The target, an AsnC family transcriptional regulator from Alphaproteobacteria: MDESALSPADRRLLGALQDDGRISNQDLAERAAMSPSACWRRVKALEEAGTITRYTALVDPDAVGLAFHAMVHVGLSRHKASHVEGFIAAVTARPEVLDCFATTGDADYHLRVRCRDLAAYNTFLEEFLFGLEGISTVRTNLILRQLKHETRVEL

The starting binder, a nanobody (VHH) of 118 residues: ELQLVESGGGLVQAGGSLTVSCAASGFTISRNLMHWSRQAPGKERELVATIFTDGRTYYADTVKGRFTISRDNAKNTLYLQMNSLKPEDTAMYYCARVRPNGGRGLYWGQGTQVTVSG

Folding the sequences together gives this model.
């Protein structure tokens, strides 16, 4: 089976999975117009190819006590590649960092961080972020409300 | 299922060597930024080594020159070769996957214990 292109059936399958990751294989196969065995194999192939990255639950952070939410804007010195590599390696290893974007503009990187409270965030800054080599600026903007958070992609 | 399974831990004497491995299923290791991290009792989990999708590597200062991260893309397996082991290297070792486009968290396995006796 050629994995290089998505068929119309693949697109129906992925759409259904994004709507309900707990859909039964039989219902998924019906929606994708495949046999159940072909559907199962195609899902496994899409997982192995990385087209389906993972299955997960979405959790309300407030319900689990992670009330502090911030966008952190980081400027690095760009004189050494090792500082960039070290920054990326370090921040991507932190569970408090939910997103890390490399962008154009005034700051080099933008982190979305979630912690229990301000004290935990100050510890994250003082004991972790400020200790990274090559940091030139750090600016914190509190996220007051997350008005939209969409994970579904249109196919 | 998407899984990471660490193995190869054990007891080793100081100065010795050990290789731990991490078998990945459900995704392609070379298309992801991968970490080895460790957690000693009573301490926070710390980054040990990283391999980027293009093959570049990064090491924590505490292990630089002694540890080597590598991957075998045909076996979809991540490795950490640990040489000149010290008692302070004793920890639970975790491999972790970082999603470059998805933004959802560090995914890691259950870990493998490495114990270095003096």
């Amino acid at each position: 089976m050629d994995e290089s292109a998505l068929s119309p059936a693949d697109r129906r399958l992925l759409g259904a999975l994004q709507d309900d990751g707990r859909i039964s294989n039989q219902d998924l196969a019906e929606r994708a117009a495949m046999s159940p065995s072909a559907c199962w194999r195609r899902v496994k192939a899409l997982e192995e190819a990385g087209t389906i990255t993972r299955y997960t639950a979405l959790v309300d952070p407030d319900a689990v006590g992670l009330a502090f939410h911030a966008m952190v804007h980081v400027g690095l010195s760009r004189h050494k590649a090792s500082h960039v590599e070290g920054f990326i390696a370090a921040v991507t290893a932190r569970p408090e960092v939910l997103d890390c974007f490399a962008t154009t503009g005034d700051a080099d990187y933008h982190l979305r961080v979630r912690c229990r409270d301000l004290a935990a965030y100050n510890t994250f800054l003082e004991e972790f972020l400020f200790g990274l080599e090559g940091i030139s600026t750090v600016r914190t903007n509190l996220i007051l409300r997350q008005l939209k958070h969409e994970t579904r992609v249109e196919l | 299922e998407l899984q990471l399974v660490e193995s190869g831990g054990g007891l080793v004497q100081a100065g010795g060597s050990l290789t731990v491995s991490c078998a990945a299923s459900g995704f392609t290791i070379s298309r992801n930024l991968m970490h080895w991290s460790r957690q000693a009792p009573g301490k926070e989990r710390e980054l040990v080594a990283t391999i980027f999708t293009d093959g570049r590597t990064y090491y924590a200062d505490t292990v630089k020159g002694r540890f080597t991260i590598s991957r075998d893309n045909a076996k979809n397996t991540l490795y950490l070769q640990m040489n000149s082991l010290k008692p302070e290297d004793t920890a639970m070792y975790y491999c972790a996957r970082v999603r470059p486009n998805g933004g959802r968290g560090l995914y890691w396995g259950q870990g493998t214990q490495v114990t270095v006796s003096g």

The site has two main parts. One is a target helix carrying Glu85, Gly86, Ile88, Ala89, Thr92 and Ala93, followed by a loop with Pro95. The other is a target loop containing Gly50, Thr53 and Arg54. Numbering runs sequentially along each chain and follows no antibody scheme.

All structures and binding outcomes here come from prediction, and none is measured. Each trial alters the best design so far, called the template. The first template is the starting binder, which cannot be placed on the target with confidence.

## Trial 1: position 107

In CDR3, p.Tyr107Phe appears beneficial to predicted binding. The replacement keeps the aromatic ring and removes its hydroxyl. The binder now takes up a defined pose, in which Phe107 just brushes target Arg54. A less polar side chain may suit this spot, although the uncertain starting pose leaves no tyrosine contacts to compare. Phe107 enters the template.

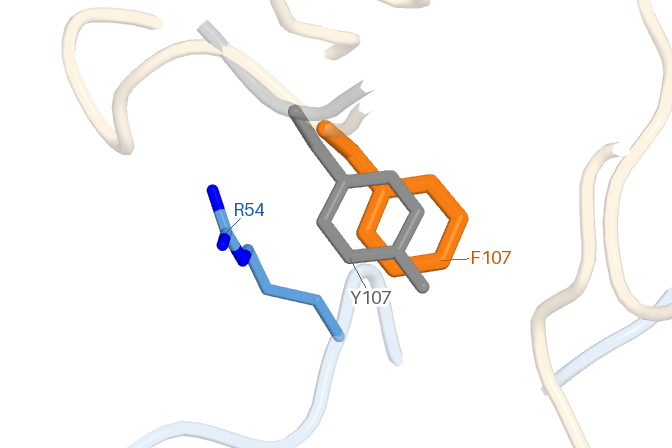
The replacement p.Tyr107Phe beside target Arg54, with the old side chain gray, the new one orange and the target blue. These views use one predicted model apiece and draw its polar contacts as dashes; a bond that most other predictions lack is treated as absent in the text.

## Trial 2: position 56

After p.Arg56Ser in CDR2, the binder is expected to lose affinity relative to the template. Binder Arg56 lies against target Glu85 and forms a salt bridge with it. Serine is short and neutral, and the variant has no dependable pose. The charge pair probably helps to locate the binder on the helix, and Arg56 stays.

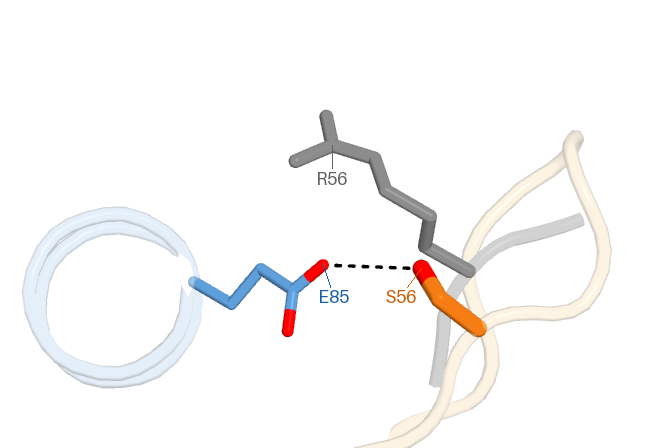
The replacement p.Arg56Ser, shown with target Glu85.

## Trial 3: position 106

Computed for p.Leu106Thr in CDR3: weaker binding than the template's. Binder Leu106 rests on target Ala93, a simple nonpolar contact. With threonine, the placement of the binder becomes uncertain. Threonine is shorter, more polar and branched close to the backbone, so it may cover the alanine methyl group poorly. The template keeps leucine.

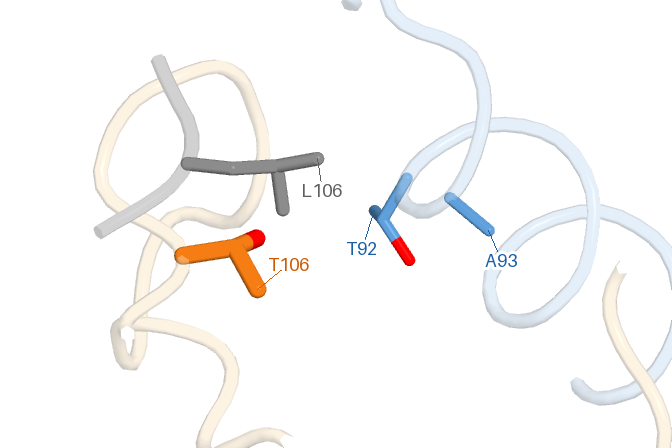
The replacement p.Leu106Thr near target Thr92 and Ala93.

## Trial 4: position 102

With p.Gly102Ser in place in CDR3, the binder is predicted to roughly match the template. Neither residue makes a lasting contact with the target. Elsewhere, binder His35 comes to lie against target Thr92, while binder Leu106 loses its packing with target Ala93. These shifts may offset each other. The replacement is not carried forward.

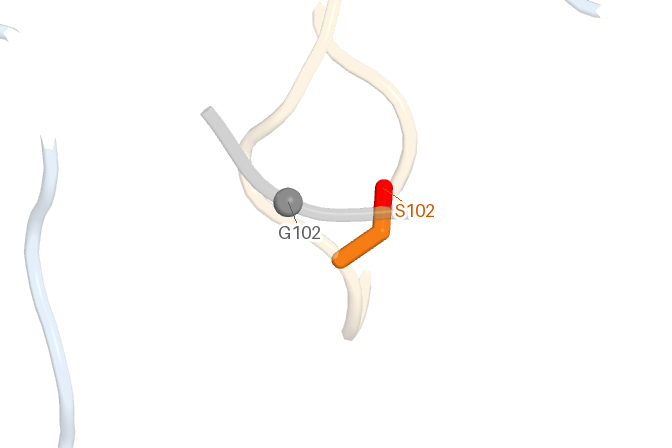
The replacement p.Gly102Ser, with no target residue close enough to draw.

## Trial 5: position 58

The modelled affinity conferred by p.Tyr58Phe in CDR2 about equals that of the template. Binder Tyr58 covers target Glu85, Gly86 and Ala89. Phenylalanine gives up Glu85 but still covers Gly86 and Ala89, whose small size lets a ring approach the helix closely. The hydroxyl therefore seems dispensable, but removing it gains nothing, and Tyr58 remains.

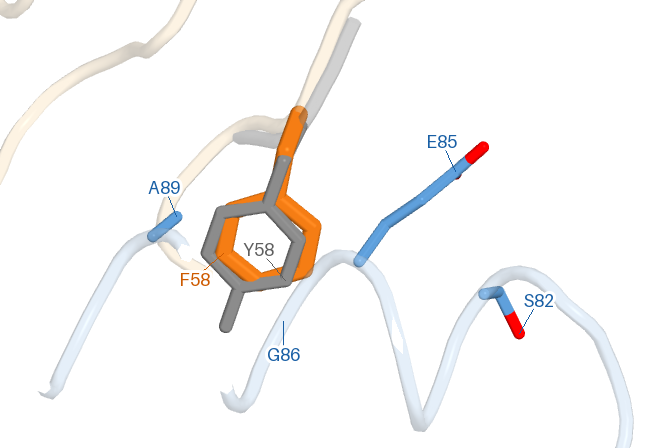
The replacement p.Tyr58Phe with target Ser82, Glu85, Gly86 and Ala89.

## Trial 6: position 106

The CDR3 replacement p.Leu106Phe appears detrimental to computed binding. Leucine sits against target Ala93, whereas the phenylalanine variant finds no convincing pose. Both side chains are hydrophobic, so the likely difference is shape: a broad, rigid ring may fit badly where a branched aliphatic chain fits well. The template is unchanged.

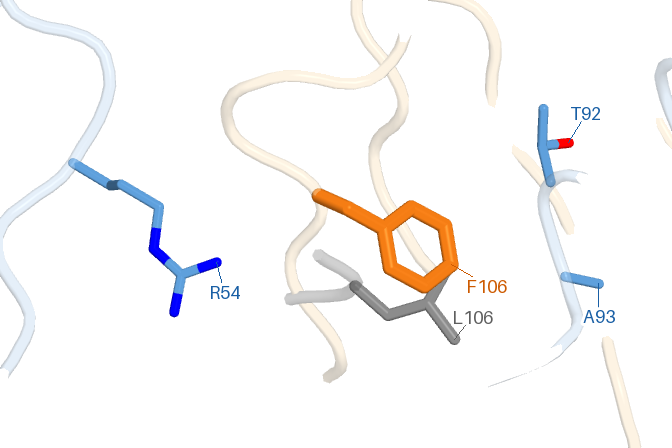
The replacement p.Leu106Phe among target Arg54, Thr92 and Ala93.

## Trial 7: positions 33 and 97

After p.Leu33Arg + p.Arg97Gly, the binder is predicted to show a large loss in affinity relative to the template. Leu33, in CDR1, grazes target Ile88 and Thr92. Arg97, in CDR3, hydrogen-bonds to the backbone of target Thr53, although it also lies near the like charge of target Arg54.

The variant cannot be placed reliably. It puts a charge beside a largely nonpolar patch and removes a hydrogen-bonding side chain. Either change could be costly, and this trial cannot separate them. Neither is kept.

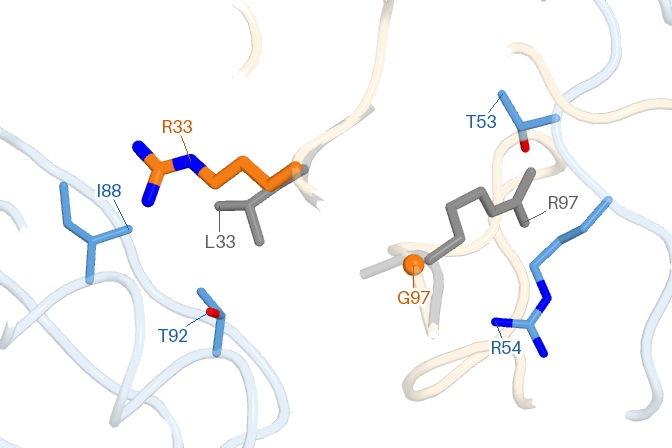
The variant p.Leu33Arg + p.Arg97Gly laid onto the earlier design's pose, with target Thr53, Arg54, Ile88 and Thr92.

## Trial 8: position 104

Computed for p.Arg104Thr in CDR3: tighter binding than the template's. Before and after, this position makes a backbone hydrogen bond to target Arg54, so that bond does not account for the gain. One possibility is that a short, neutral side chain is easier to accommodate beside a target arginine than a long, positive one. Thr104 joins Phe107 in the template.

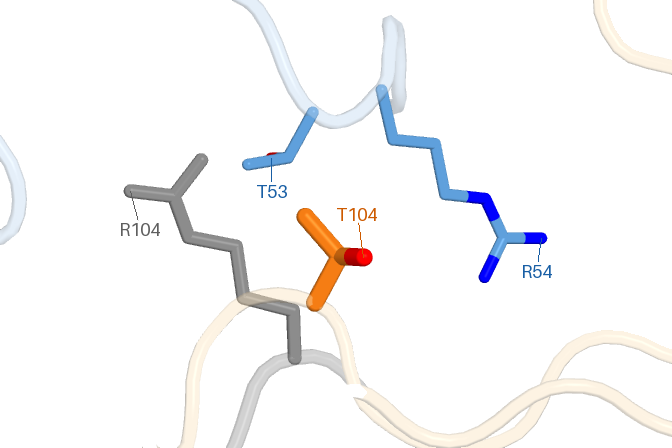
The replacement p.Arg104Thr beside target Thr53 and Arg54.

## Trial 9: position 106

With p.Leu106Thr in place, now alongside Thr104, the binder is predicted to underperform the template. This time the variant has a pose to inspect. The backbone hydrogen bond from binder position 106 to target Arg54 survives, but the packing against target Ala93 disappears. This supports the idea that threonine lacks the nonpolar reach of leucine, which is retained.

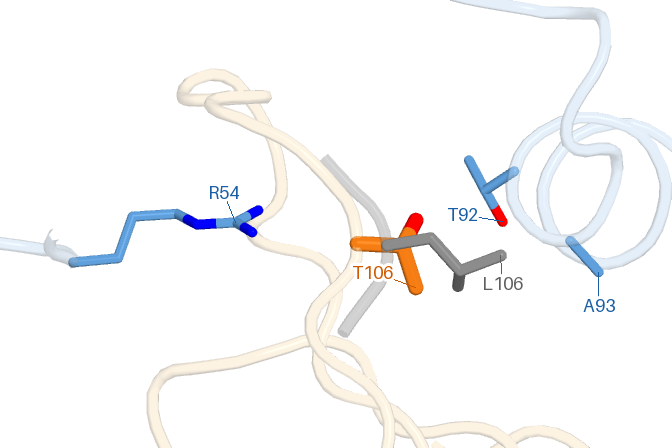
The replacement p.Leu106Thr with target Arg54, Thr92 and Ala93.

## Trial 10: position 27

The predicted affinity conferred by p.Phe27Asn in CDR1 exceeds that of the template. A large hydrophobic ring gives way to a small polar amide. Neither holds a consistent contact with the target here, so the contacts do not explain the gain. An effect on the shape of CDR1 is possible. Asn27 is carried forward.

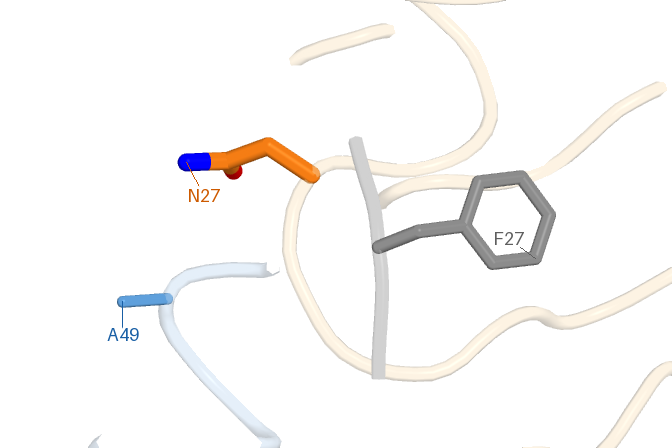
The replacement p.Phe27Asn near target Ala49, with the old binder laid onto the new pose.

## Trial 11: position 50

In CDR2, p.Thr50Glu appears strongly detrimental to modelled binding. Binder Thr50 fits against target Ala89, in the middle of the helical face. With glutamate, no trustworthy pose emerges. The longer side chain probably crowds the helix, and an alanine offers nothing to compensate a carboxylate for leaving water. Thr50 stays.

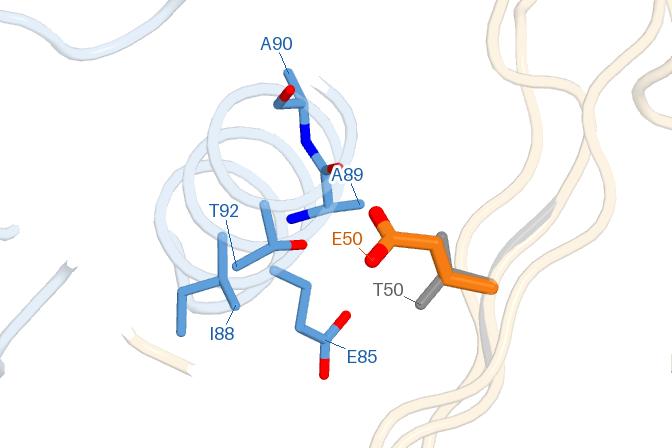
The variant p.Thr50Glu laid onto the earlier design's pose, with target Glu85, Ile88, Ala89, Ala90 and Thr92.

## Trial 12: position 27

After p.Asn27Leu in CDR1, the binder is expected to show a large loss in affinity relative to the template. Neither residue engages the target steadily, but binder Phe107 no longer lies against target Arg54. The effect therefore seems indirect, and its size is not well explained. Like phenylalanine, hydrophobic leucine fares worse here than asparagine, which remains in the template.

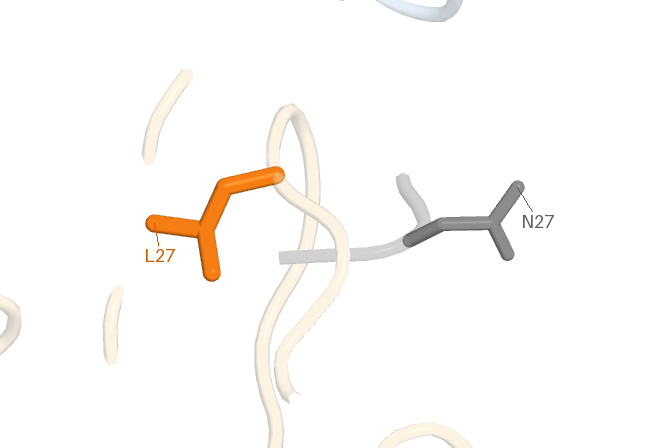
The replacement p.Asn27Leu, with the old binder laid onto the new pose and no target residue near enough to draw.

## Trial 13: positions 32 and 33

Computed for p.Asn32Asp + p.Leu33Ile in CDR1: tighter binding than the template's. Binder position 32 has no persistent target contact either way, and Ile33 touches target Ile88 and Thr92 only lightly, as leucine does.

The differences lie elsewhere. Binder Asn27 gains a hydrogen bond to the backbone of target Thr53, binder Phe52 settles against target Ala89, and binder Arg97 is no longer close to the positive charge of target Arg54. This suggests a small adjustment in how the binder sits, which cannot be credited to either replacement alone. Both enter the template.

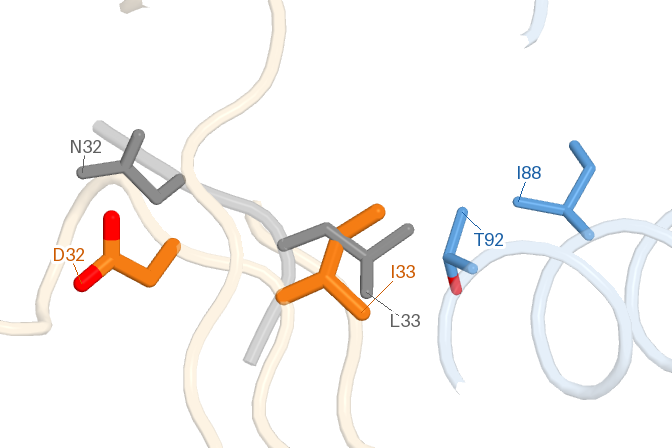
The replacements p.Asn32Asp + p.Leu33Ile with target Ile88 and Thr92.

## Trial 14: position 99

With p.Arg99Tyr in place in CDR3, the binder is modelled to bind less well than the template. Binder Arg99 only skims target Gly50 and Thr53. Tyrosine presses against target Thr53 and Arg54, but binder Phe107 loses its own packing with Arg54. The new ring may disturb an arrangement worth more than the contacts it adds. Arg99 is kept.

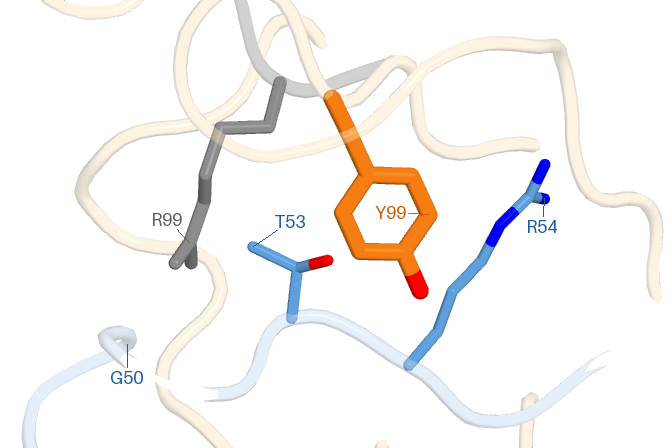
The replacement p.Arg99Tyr beside target Gly50, Thr53 and Arg54.

## Trial 15: position 99

The computed affinity conferred by p.Arg99Asn trails that of the template. Asparagine keeps a faint contact with target Thr53 but no longer reaches target Gly50. Binder Thr104 gains a hydrogen bond to target Arg54, evidently without making up the difference. Since tyrosine also falls short, the length or charge of arginine may matter more than its light contacts suggest. Arg99 again stays.

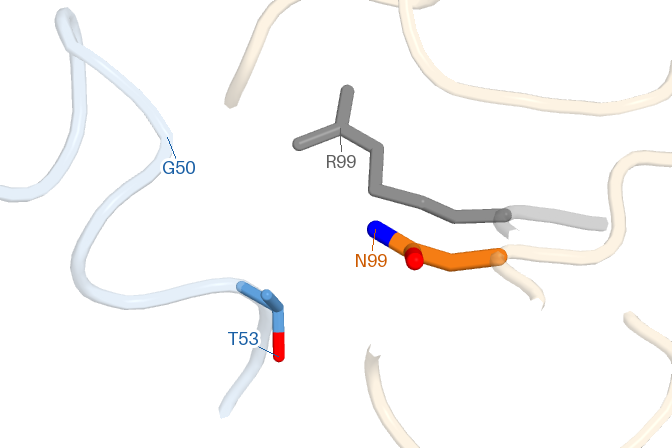
The replacement p.Arg99Asn with target Gly50 and Thr53.

## Trial 16: position 107

In CDR3, p.Phe107Leu appears inconsequential for predicted binding. Leucine lies against target Arg54, as phenylalanine does in the template. Aromaticity thus seems unnecessary. Together with the poorer showing of tyrosine, this points to a preference for a nonpolar side chain. The template keeps Phe107.

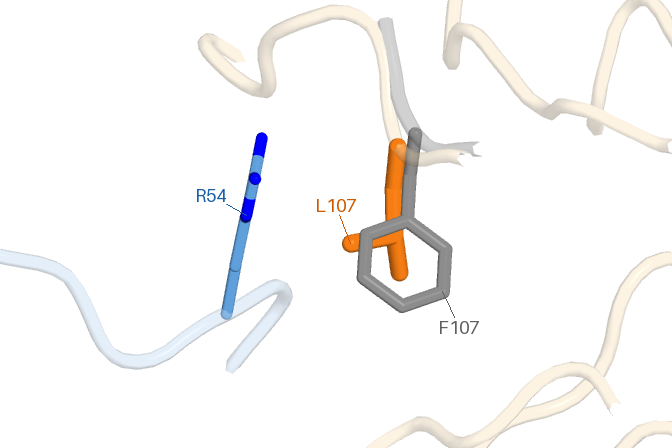
The replacement p.Phe107Leu next to target Arg54.

## Trial 17: position 27

After p.Asn27Phe, which restores the starting CDR1 residue, the binder is expected to lose affinity relative to the template. Binder Asn27 now nestles against target Gly50 and hydrogen-bonds to the backbone of target Thr53. Phenylalanine keeps no stable target contact. Its ring cannot stand in for the hydrogen-bonding amide, a plausible reason for the loss. Asn27 is retained.

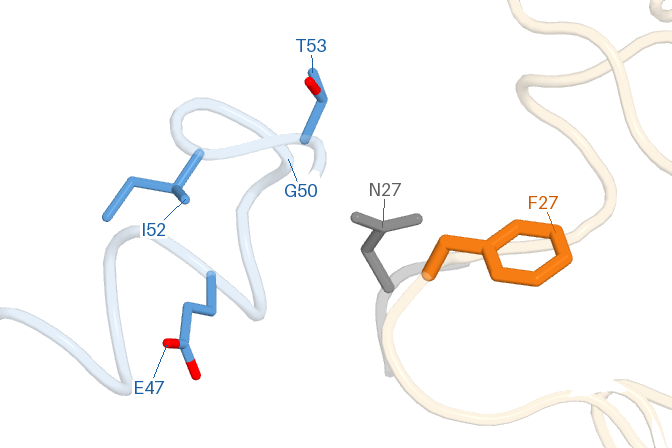
The replacement p.Asn27Phe with target Glu47, Gly50, Ile52 and Thr53.

## Trial 18: position 106

Computed for p.Leu106Tyr in CDR3: weaker binding than the template's. In this template, Leu106 contacts target Ala93 and Pro95. Tyrosine stays against Ala93 and adds a hydrogen bond to its backbone, but loses Pro95. The new bond apparently does not repay a poorer fit, in keeping with the results for threonine and phenylalanine. Leu106 stays.

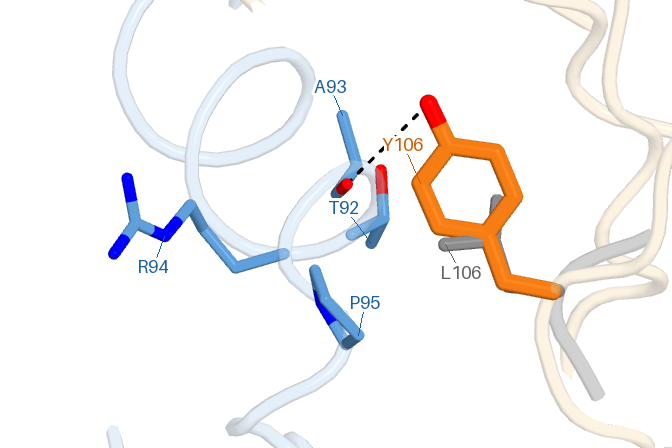
The replacement p.Leu106Tyr with target Thr92, Ala93, Arg94 and Pro95.

## The resulting design

The best design overall is the template from trial 13: ELQLVESGGGLVQAGGSLTVSCAASGNTISRDIMHWSRQAPGKERELVATIFTDGRTYYADTVKGRFTISRDNAKNTLYLQMNSLKPEDTAMYYCARVRPNGGTGLFWGQGTQVTVSG

It differs from the start by p.Phe27Asn + p.Asn32Asp + p.Leu33Ile + p.Arg104Thr + p.Tyr107Phe. Its predicted binding is far better than that of the starting binder, and its interface is modelled with confidence.

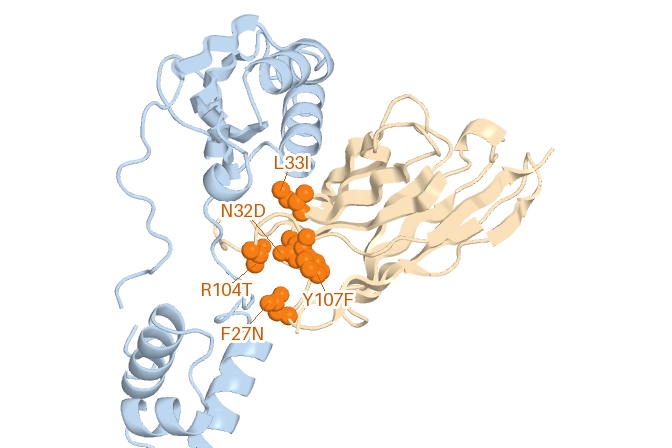
The whole final complex, with the target pale blue, the binder pale orange and the side chains that differ from the start as orange spheres.

## What this target wants

Along the target helix, the predictions favor close, uncharged packing with a salt bridge at one end. Binder His35, Leu47, Thr50, Phe52 and Tyr58 surround target Ala89, and His35 also hydrogen-bonds to target Thr92. Binder position 58 accepts tyrosine or phenylalanine. Position 56 favors arginine, paired with target Glu85, and position 106 favors leucine, set against target Ala93 and Pro95.

At the target loop, the predictions favor asparagine at binder position 27, within reach of the backbone of target Thr53, and arginine at binder position 99. Target Arg54 seems to prefer neutral neighbors from the binder: threonine at 104 and phenylalanine or leucine at 107, alongside framework Leu2. Binder Asp32 and Ile33 are supported only as a pair.

The changes to avoid in the binder, according to these predictions, are glutamate at 50, serine at 56, a bulky hydrophobic residue at 27, tyrosine or asparagine at 99, threonine or an aromatic ring at 106, and arginine at 33 combined with glycine at 97. An added contact is not favored for its own sake when it comes at the cost of packing already in place.